# Antibody side chains at the surface of a DUF2442 protein

The target was a DUF2442 domain-containing protein from Hyphomicrobiales. The site considered here spanned helices, strands and loops, with a mixture of hydrophobic, polar and charged side chains.

Target sequence: MTEIVAIQSAEPVIFGVLKIVWSDGFEGVVDLRPLIAKGEMFEFLRAAPARFATVQREPYGHKIFWLDDQGDEIDFGSSSLRQRAERQAGLLHLAS

Starting antibody Fv: VH: EVQLVQSGAEVKKPGSSVKVSCKASGGTYKSFNVSWVRQAPGQGLEWMGAIIRLFDLTNYAQKFQGRVTITADESTSTAYMELSSLRSEDTAVYYCARSNAAKSRKYYWGQGTLVTVSS VL: NFMLTQPHSVSESPGKTVTISCTRSSGNIGDGFVQWYQQRPGSAPTTVIYEDNKRPSGVPDRFSGSIDSSSNSASLTISGLKTEDEADYYCQSSDRRLNIYIFGGGTKLTVL

Predicted complex (target, then binder):
Amino acid sequence: MTEIVAIQSAEPVIFGVLKIVWSDGFEGVVDLRPLIAKGEMFEFLRAAPARFATVQREPYGHKIFWLDDQGDEIDFGSSSLRQRAERQAGLLHLAS
Amino acid sequence: EVQLVQSGAEVKKPGSSVKVSCKASGGTYKSFNVSWVRQAPGQGLEWMGAIIRLFDLTNYAQKFQGRVTITADESTSTAYMELSSLRSEDTAVYYCARSNAAKSRKYYWGQGTLVTVSS
Amino acid sequence: NFMLTQPHSVSESPGKTVTISCTRSSGNIGDGFVQWYQQRPGSAPTTVIYEDNKRPSGVPDRFSGSIDSSSNSASLTISGLKTEDEADYYCQSSDRRLNIYIFGGGTKLTVL
């Protein structure tokens, strides 16, 4: 990868699914439901799904995060989210 | 706080391989990111590679590409680093540094594992 | 990859303030978070600053971190120096495009 990417926006679509815009103009829908369903760190979201919508963007766009019950940040980095978005877009393209 | 316990010191011959383990205890989460960092005698810290467990991604420093393999066993909270084709220049203390998703840039460090490669 | 350059050594008297610089050779210092690690002789590193300017629990507030885009550098500032602060200090950043980590060469702090 040769591009610098920062998250410009992250909006909930449905529980576990975000629409993300990156600084290079790429837009993608990122399905996090498989990760949220299994990860221990996401129990606070499974227990109270409305909390998914409280996602915050770090001001420089390095990551997004939620605050869990202990006040700790549960986060996803910009480049890791981008790689997942591109993989999911490729999978959707192949399936169509 | 998370405590990281690494496997014991090893003495190896050139051309062989070493596999160092890093087991986490304490802490709330089993999914984690692990970096492996080494320090040759009298030298600074050198990043070798990392695994980002949540995305099942591994990245290696170019210097070690092809010689290093980083894996993790989430069920035992243990990460592994294997370095092959050992040379005397690989003599170093090998550290694991781990974070969970809640503290992805705040790393907890293992005690270090001395690997001595002698001809 | 970029390099992070630190002074080889710095020294200062107890009670005074020291600043350790960490200059990025290419790209922007602000493109990735900067961490700072303290390493006392014979010990593993410990984190004193993460995500540019955050302190872990248990790290005194006399430790602070900052970013300066005009000099393309990060700084670790230690005020009210104590003899226990004598250690090696490493900055670390990441290349967000490649998910690789880069360490500075380290700075030996002597408290005289």
């Amino acid at each position: 990868m040769t591009e610098i990417v920062a998250i410009q926006s992250a909006e909930p679509v449905i529980f576990g699914v975000l629409k993300i815009v990156w600084s290079d103009g790429f837009e993608g829908v990122v399905d996090l439901r498989p990760l949220i369903a299994k990860g221990e760190m996401f129990e606070f979201l499974r227990a109270a799904p409305a909390r998914f919508a409280t996602v915050q963007r770090e001001p420089y766009g390095h990551k997004i995060f939620w605050l869990d019950d202990q006040g700790d940040e549960i986060d996803f980095g910009s480049s890791s989210l981008r790689q997942r978005a591109e993989r999911q877009a490729g999978l959707l393209h192949l399936a169509s | 706080e998370v405590q990281l316990v690494q496997s014991g010191a090893e003495v190896k011959k050139p051309g062989s391989s070493v596999k160092v383990s890093c087991k986490a205890s304490g802490g709330t989460y089993k999914s984690f990111n692990v970096s492996w960092v080494r320090q040759a005698p009298g030298q600074g810290l050198e990043w070798m590679g990392a695994i980002i467990r949540l995305f099942d991604l591994t990245n290696y420093a170019q210097k070690f590409q092809g010689r290093v393999t980083i894996t993790a066993d989430e069920s035992t909270s243990t990460a592994y680093m294997e370095l092959s084709s050992l040379r005397s220049e690989d003599t170093a203390v090998y550290y694991c540094a781990r974070s969970n998703a809640a503290k992805s840039r705040k790393y907890y460090w293992g005690q270090g594992t001395l690997v001595t490669v002698s001809s | 990859n970029f390099m992070l350059t630190q002074p080889h050594s710095v020294s200062e008297s107890p009670g005074k303030t020291v600043t350790i610089s960490c200059t990025r050779s290419s790209g922007n210092i602000g493109d990735g978070f900067v961490q700072w690690y303290q390493q006392r002789p014979g010990s593993a590193p410990t984190t004193v600053i993460y995500e540019d300017n955050k302190r872990p629990s248990g790290v005194p507030d006399r430790f602070s971190g900052s970013i300066d885009s005009s000099s393309n550098s990060a700084s670790l500032t230690i005020s009210g120096l104590k003899t226990e602060d004598e250690a090696d200090y490493y900055c670390q950043s990441s290349d967000r495009r490649l998910n690789i980590y880069i360490f500075g060469g380290g700075t030996k702090l002597t408290v005289l």

All complexes were modelled, and all binding outcomes were predicted from those models rather than measured. Numbering runs sequentially along each chain. Binder residues carry the prefix VH or VL, and unprefixed residues belong to the target. Each design was built on, and compared with, the best one so far, called the template. The starting Fv could not be placed reliably on the target, so its contacts were unknown.

## Design 1

VH Y29L + VH I52H + VL G32N altered CDR-H1, CDR-H2 and CDR-L1, where the old residues had no known partners. The predicted verdict on binding was unfavorable. Placement remained uncertain, leaving no contacts to explain the decline.

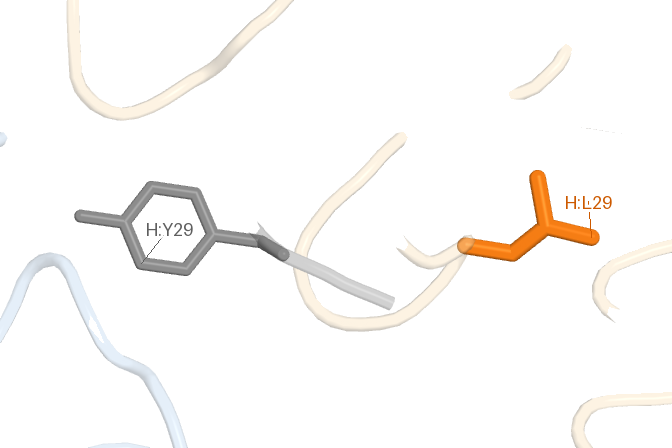
VH Y29L is shown with the old side chain gray and the new one orange; target residues, blue in other close-ups, are too distant to appear. Each close-up shows one of several predicted models, with close polar atoms joined by dashes; the text goes by what most predictions agree on, which may be fewer bonds.

## Design 2

VH F55I + VL R96F removed an aromatic ring from CDR-H2 and put one in place of a positive charge in CDR-L3. Carrying these changes, the binder was predicted to bind less well than the template. No dependable complex emerged, and neither change could be blamed alone.

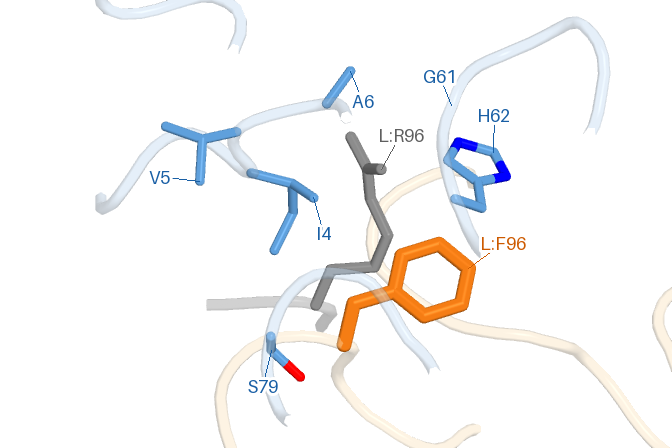
VL R96F is shown with target Ile4, Val5, Ala6, Gly61, His62 and Ser79.

## Design 3

VH S31I + VH L57H + VL R96H made CDR-H1 more hydrophobic and brought histidines into CDR-H2 and CDR-L3. Once these changes were made, the binder was expected to grip the target more loosely than the template did. Its position was unresolved, as was the cause.

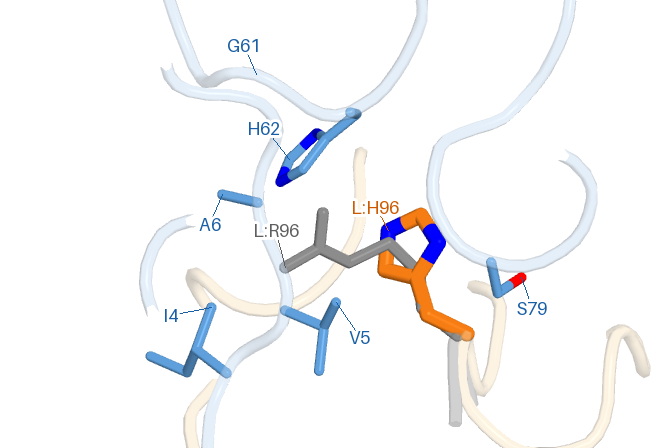
VL R96H is shown near target Val5, Ala6, Gly61 and His62.

## Design 4

VL F33T + VL K54V put small, branched side chains in place of a CDR-L1 ring and a CDR-L2 charge. In this binder, the pair reduced predicted binding. The model offered no trustworthy interface from which to infer why.

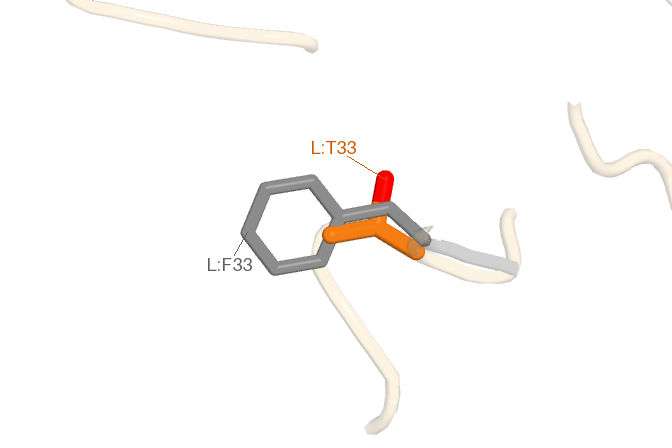
VL F33T is shown, with no target residue near enough to draw.

## Design 5

VH A101L + VL E51Q enlarged a CDR-H3 side chain and neutralized a CDR-L2 acid. The result was a looser predicted binder than the template. Added bulk or lost charge could have mattered, but the complex was too uncertain to tell.

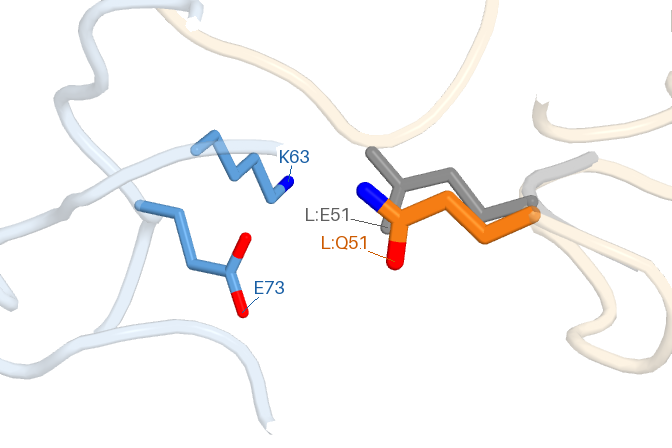
VL E51Q is shown with target Lys63 and Glu73.

## Design 6

VH Y29G alone removed the tyrosine side chain from CDR-H1. For this change, the computed binding verdict was unfavorable. Contacts still could not be assigned, although glycine may have made the loop more flexible or removed useful aromatic surface.

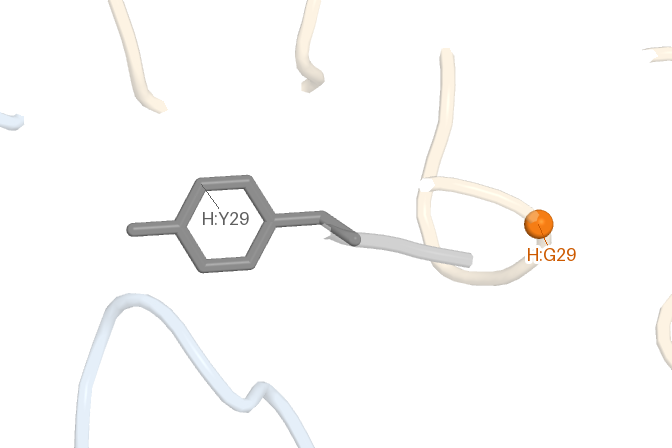
VH Y29G is shown, with no target residue within drawing distance.

## Design 7

VH Y29F + VH K30S took a hydroxyl off the same ring and replaced the neighboring lysine with a short, polar residue. Carrying this pair, the binder showed improved predicted binding and became the template.

The Fv now adopted a well-defined position. VH Phe29 made no consistent target contact, and VH Ser30 only grazed Met41. Removing a long, positive side chain may have let CDR-H1 settle, but the two changes were not separated.

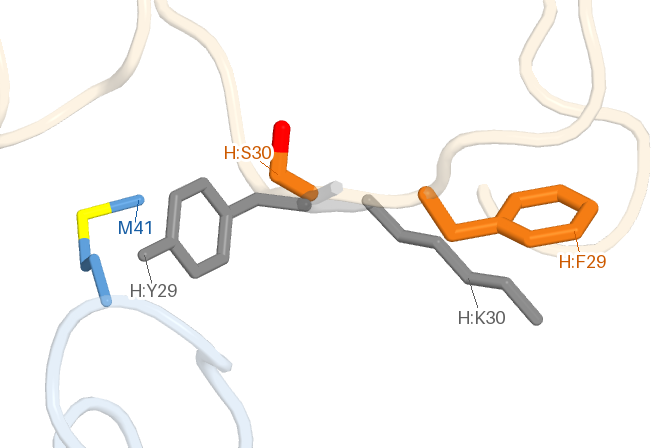
VH Y29F + VH K30S is shown with target Met41.

## Design 8

VL G32V + VL R96N changed two residues near His62. VL Gly32 in CDR-L1 had only brushed it, whereas VL Arg96 in CDR-L3 had rested against it and hydrogen-bonded to His62 and Ser78, with a backbone bond to Ser79.

In this binder, the changes sharply reduced predicted binding, and the defined placement was lost. Asparagine was probably too short to span the arginine's partners, though valine could also have strained CDR-L1.

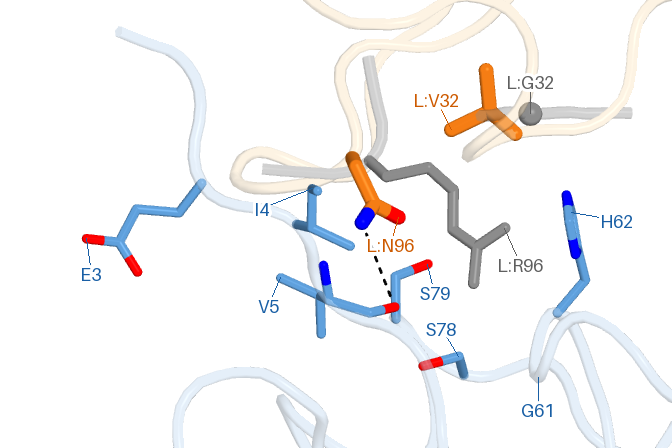
VL R96N + VL G32V is shown near target Val5, Gly61, His62, Ser78 and Ser79.

## Design 9

VL N99L replaced a CDR-L3 asparagine that had lain against Ser79 and Gln83 and hydrogen-bonded to the latter. The resulting Fv was a far looser predicted binder than the template, with no reliable orientation. Leucine is similar in size, but its side chain cannot form hydrogen bonds, which suggested that this polar stretch of helix needed a polar partner.

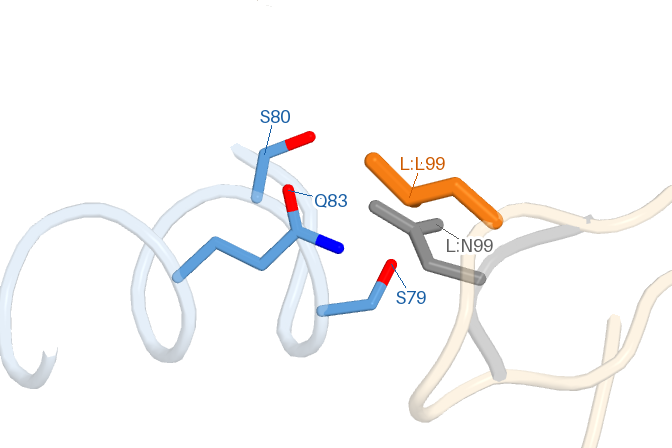
VL N99L is shown with target Ser79, Ser80 and Gln83.

## Design 10

The changes were VH D56Q + VH N59H + VH S104K. In CDR-H2, VH Asp56 had made a backbone hydrogen bond to Arg87, and VH Asn59 had bonded to Gln83. VH Ser104 in CDR-H3 had lightly contacted Asp75.

The predicted binding verdict was strongly unfavorable, and the new contacts could not be resolved. Losing an acid near Arg87 or crowding either loop might have contributed.

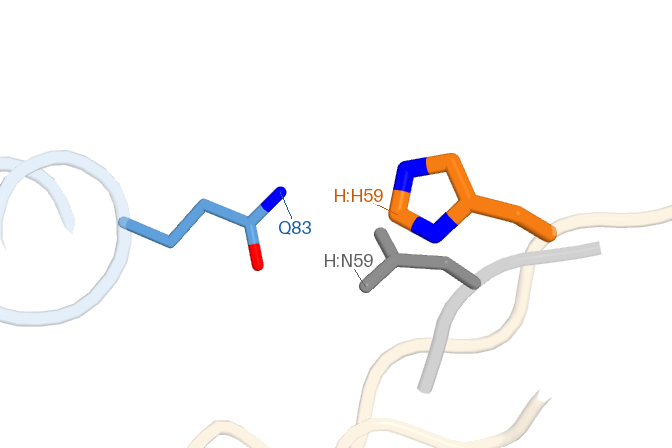
VH N59H is shown with target Gln83.

## Design 11

VL G30R added a long side chain to CDR-L1, where glycine had offered only a backbone hydrogen bond to His62. Carrying it, the binder was greatly improved in predicted binding and became the template.

VL Arg30 kept that bond and lay against Tyr60. Elsewhere, VH Leu54 gained contact with Phe42, while the VH Asp56 bond to Arg87, a backbone bond between VH Ala102 and Asp75, and VL Asn99 packing against Gln83 disappeared. Arginine's flat, charged end suits aromatic rings, so reaching Tyr60 plausibly drove the gain.

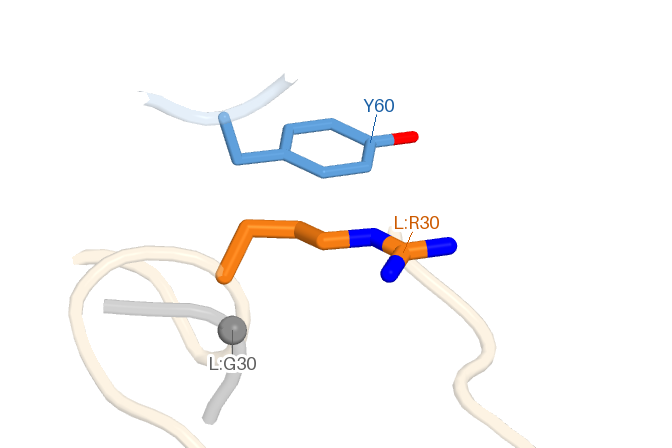
VL G30R is shown with target Tyr60.

## Design 12

VH F55I + VL R97P altered CDR-H2 and CDR-L3. VH Phe55 had nestled among Leu35, Phe76, Ser80, Leu81 and Arg84, and VL Arg97 had touched Thr2 and Val5.

Once these changes were made, the expected grip was far looser than the template's, and the Fv had no clear position. Isoleucine probably filled the largely hydrophobic pocket less fully than the ring, while proline may have distorted CDR-L3.

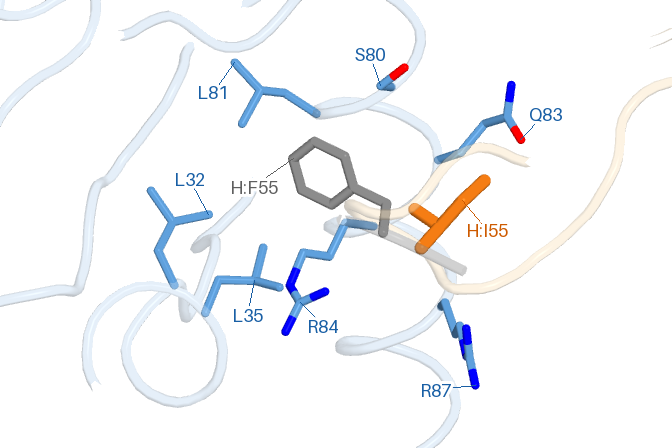
VH F55I is shown near target Leu32, Leu35, Ser80, Leu81 and Arg84.

## Design 13

VH T28N + VH L57I changed a CDR-H1 threonine that had skimmed Glu40 and a CDR-H2 leucine that had leaned on Ser80 and Gln83. In this binder, the pair left predicted binding about the same, and the template was retained.

VH Asn28 hydrogen-bonded to Glu40, and VH Ile57 kept the leucine's partners. The new bond may have done little more than replace bonds to water.

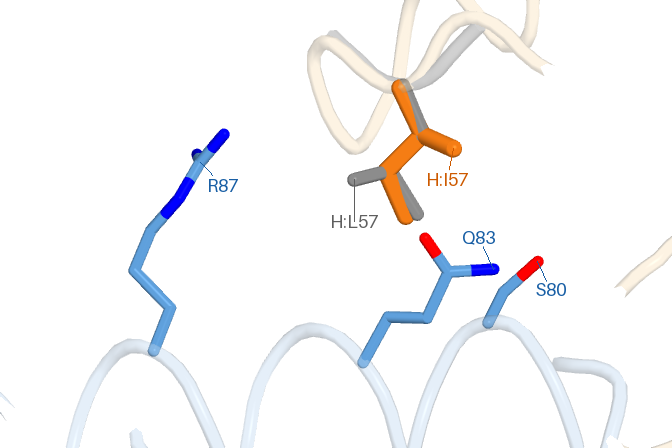
VH L57I is shown with target Ser80, Gln83 and Arg87.

## Design 14

VH F29Y + VH R53T + VL F33Y added hydroxyls to two rings and shortened a CDR-H2 residue. VH Phe29 and VH Arg53 had lacked persistent target partners, while VL Phe33 had touched Glu58, His62 and Lys63. The result was a far tighter predicted binder, which became the template.

VH Tyr29, the starting residue again, packed against Glu40 and Met41. VH Thr53 just reached Lys38, and VL Tyr33 retained only His62. VH Ser30 gained backbone and side-chain hydrogen bonds to Glu40, and framework VH Glu74 formed a salt bridge with Lys38, although VL Asn99 stopped packing against Ser79. Removing arginine may have eased the approach to the positive Lys38, but no change was tested alone.

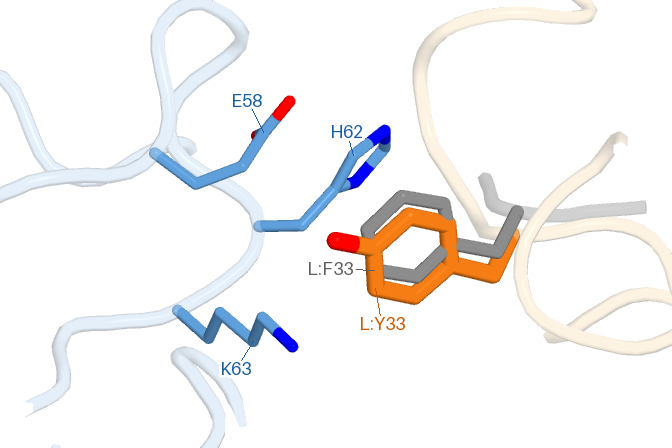
VL F33Y is shown with target Glu58, His62 and Lys63.

## Design 15

The changes were VH L54Y + VH N59H + VL S26N. In CDR-H2, VH Leu54 had sat against Leu35 and Phe42, and VH Asn59 now only grazed Gln83. VL Ser26 in CDR-L1 had no regular partner. The computed binding verdict was strongly unfavorable.

VH Tyr54 contacted Leu35 and Phe76, VH His59 hydrogen-bonded to Gln83, and VL Asn26 remained unengaged. VL Arg96 gained a backbone bond to Ser79 but lost its bond to Gly61. The salt bridge to Lys38 also disappeared, as did VL Asn99 packing against Gln83, which this template had regained. The bulkier, more polar tyrosine may have shifted the interface, though VH N59H had also appeared in the unfavorable design 10.

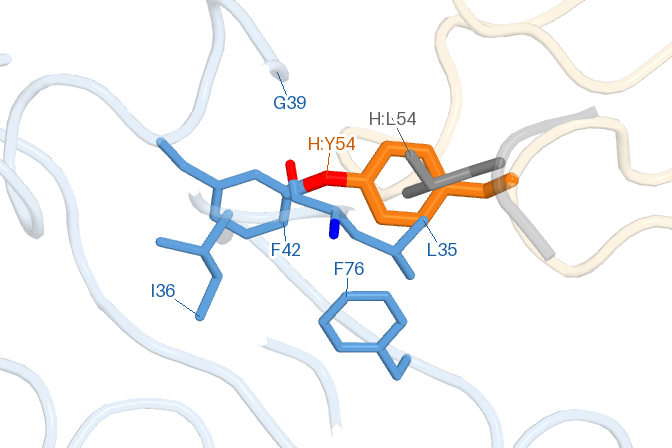
VH L54Y is shown with target Leu35, Ile36, Gly39, Phe42 and Phe76.

## Design 16

VH L54F + VH F55H + VL Y33G replaced residues used for packing. VH Leu54 had met Leu35 and Phe42, VH Phe55 had occupied its pocket, now including Leu32, and VL Tyr33 had rested on His62.

Carrying these changes, the binder was severely impaired in predicted binding and could not be positioned with confidence. Crowding by VH Phe54, burial of the polar VH His55 and loss of the CDR-L1 ring were all plausible causes.

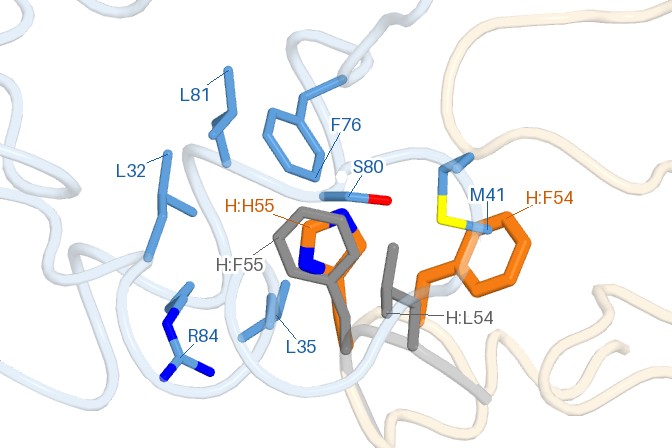
VH F55H + VH L54F is shown near target Leu32, Leu35, Met41, Phe76 and Leu81.

## Design 17

VH L54H + VL R96L made a hydrophobic position polar and a charged one hydrophobic. VH Leu54 had contacted Leu35 and Phe42. VL Arg96 had lain against Ala6 and His62, hydrogen-bonding to His62 and the backbones of Val5 and Gly61.

With both changes made, the expected grip was far looser than the template's, and no credible placement remained. Histidine probably suited the oily patch poorly, and leucine could not supply arginine's side-chain hydrogen bonds, so either could have been responsible.

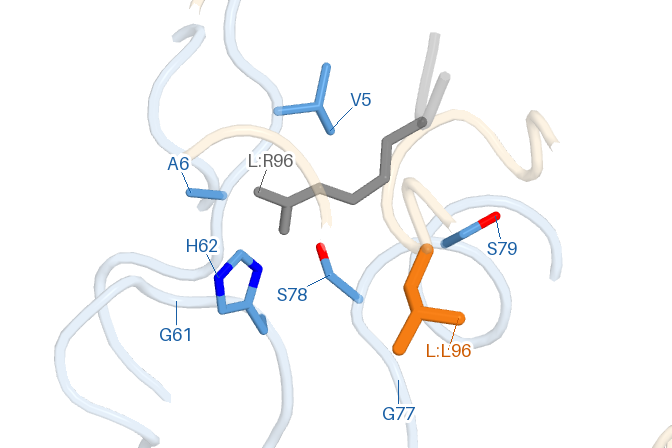
VL R96L is shown near target Val5, Ala6, Gly61 and His62.

## The overall best and what the target favored

Design 14 was the best overall, with far better predicted binding than the start and a confidently modelled interface. Its net changes were VH K30S + VH R53T + VL G30R + VL F33Y.

Final sequences: VH: EVQLVQSGAEVKKPGSSVKVSCKASGGTYSSFNVSWVRQAPGQGLEWMGAIITLFDLTNYAQKFQGRVTITADESTSTAYMELSSLRSEDTAVYYCARSNAAKSRKYYWGQGTLVTVSS VL: NFMLTQPHSVSESPGKTVTISCTRSSGNIRDGYVQWYQQRPGSAPTTVIYEDNKRPSGVPDRFSGSIDSSSNSASLTISGLKTEDEADYYCQSSDRRLNIYIFGGGTKLTVL

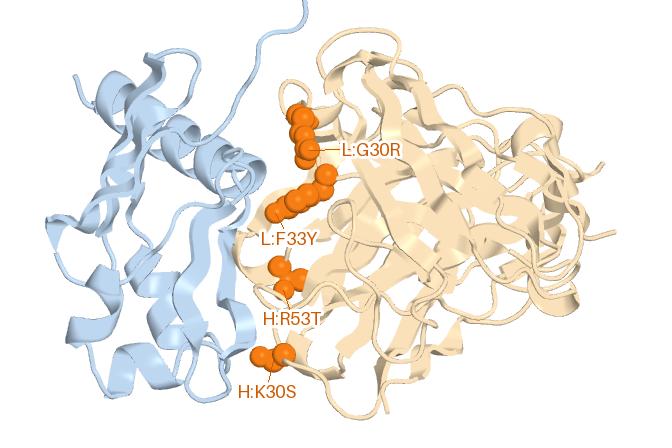
The whole final complex is shown with the target pale blue, the binder pale orange and side chains differing from the start as orange spheres.

The predictions favored a hydrophobic center supplied by CDR-H2. The ring of VH Phe55 sat among Leu32, Leu35, Phe76 and Leu81, with the aliphatic VH Leu54 against Leu35 and Phe42. At the edge, VH position 57 appeared to accept leucine or isoleucine. Nearby, aromatic VH Tyr29 covered Glu40 and Met41, small, polar VH Ser30 bonded to Glu40, and acidic VH Glu74 paired with Lys38.

Around Tyr60 and His62, the predictions favored reach and hydrogen bonding from VL Arg30 and VL Arg96, beside the ring of VL Tyr33. Ser79 and Gln83 were best met by the amide of VL Asn99. Single changes supported VL Arg30 and VL Asn99 most directly.

Other modelled contacts were never tested individually. VH Ala102 lay against Met41 and Phe42 and again shared a backbone bond with Asp75. Salt bridges joined VH Lys103 to Asp68 and Asp72, VL Glu51 to Lys63, and VL Lys54 to Glu73.

The predictions disfavored glycine at VH 29 and leucine at VL 99. On the less direct evidence of combined changes, they also argued against rings at VH 54, isoleucine or histidine at VH 55, small residues at VL 33, and every replacement tried for VL Arg96.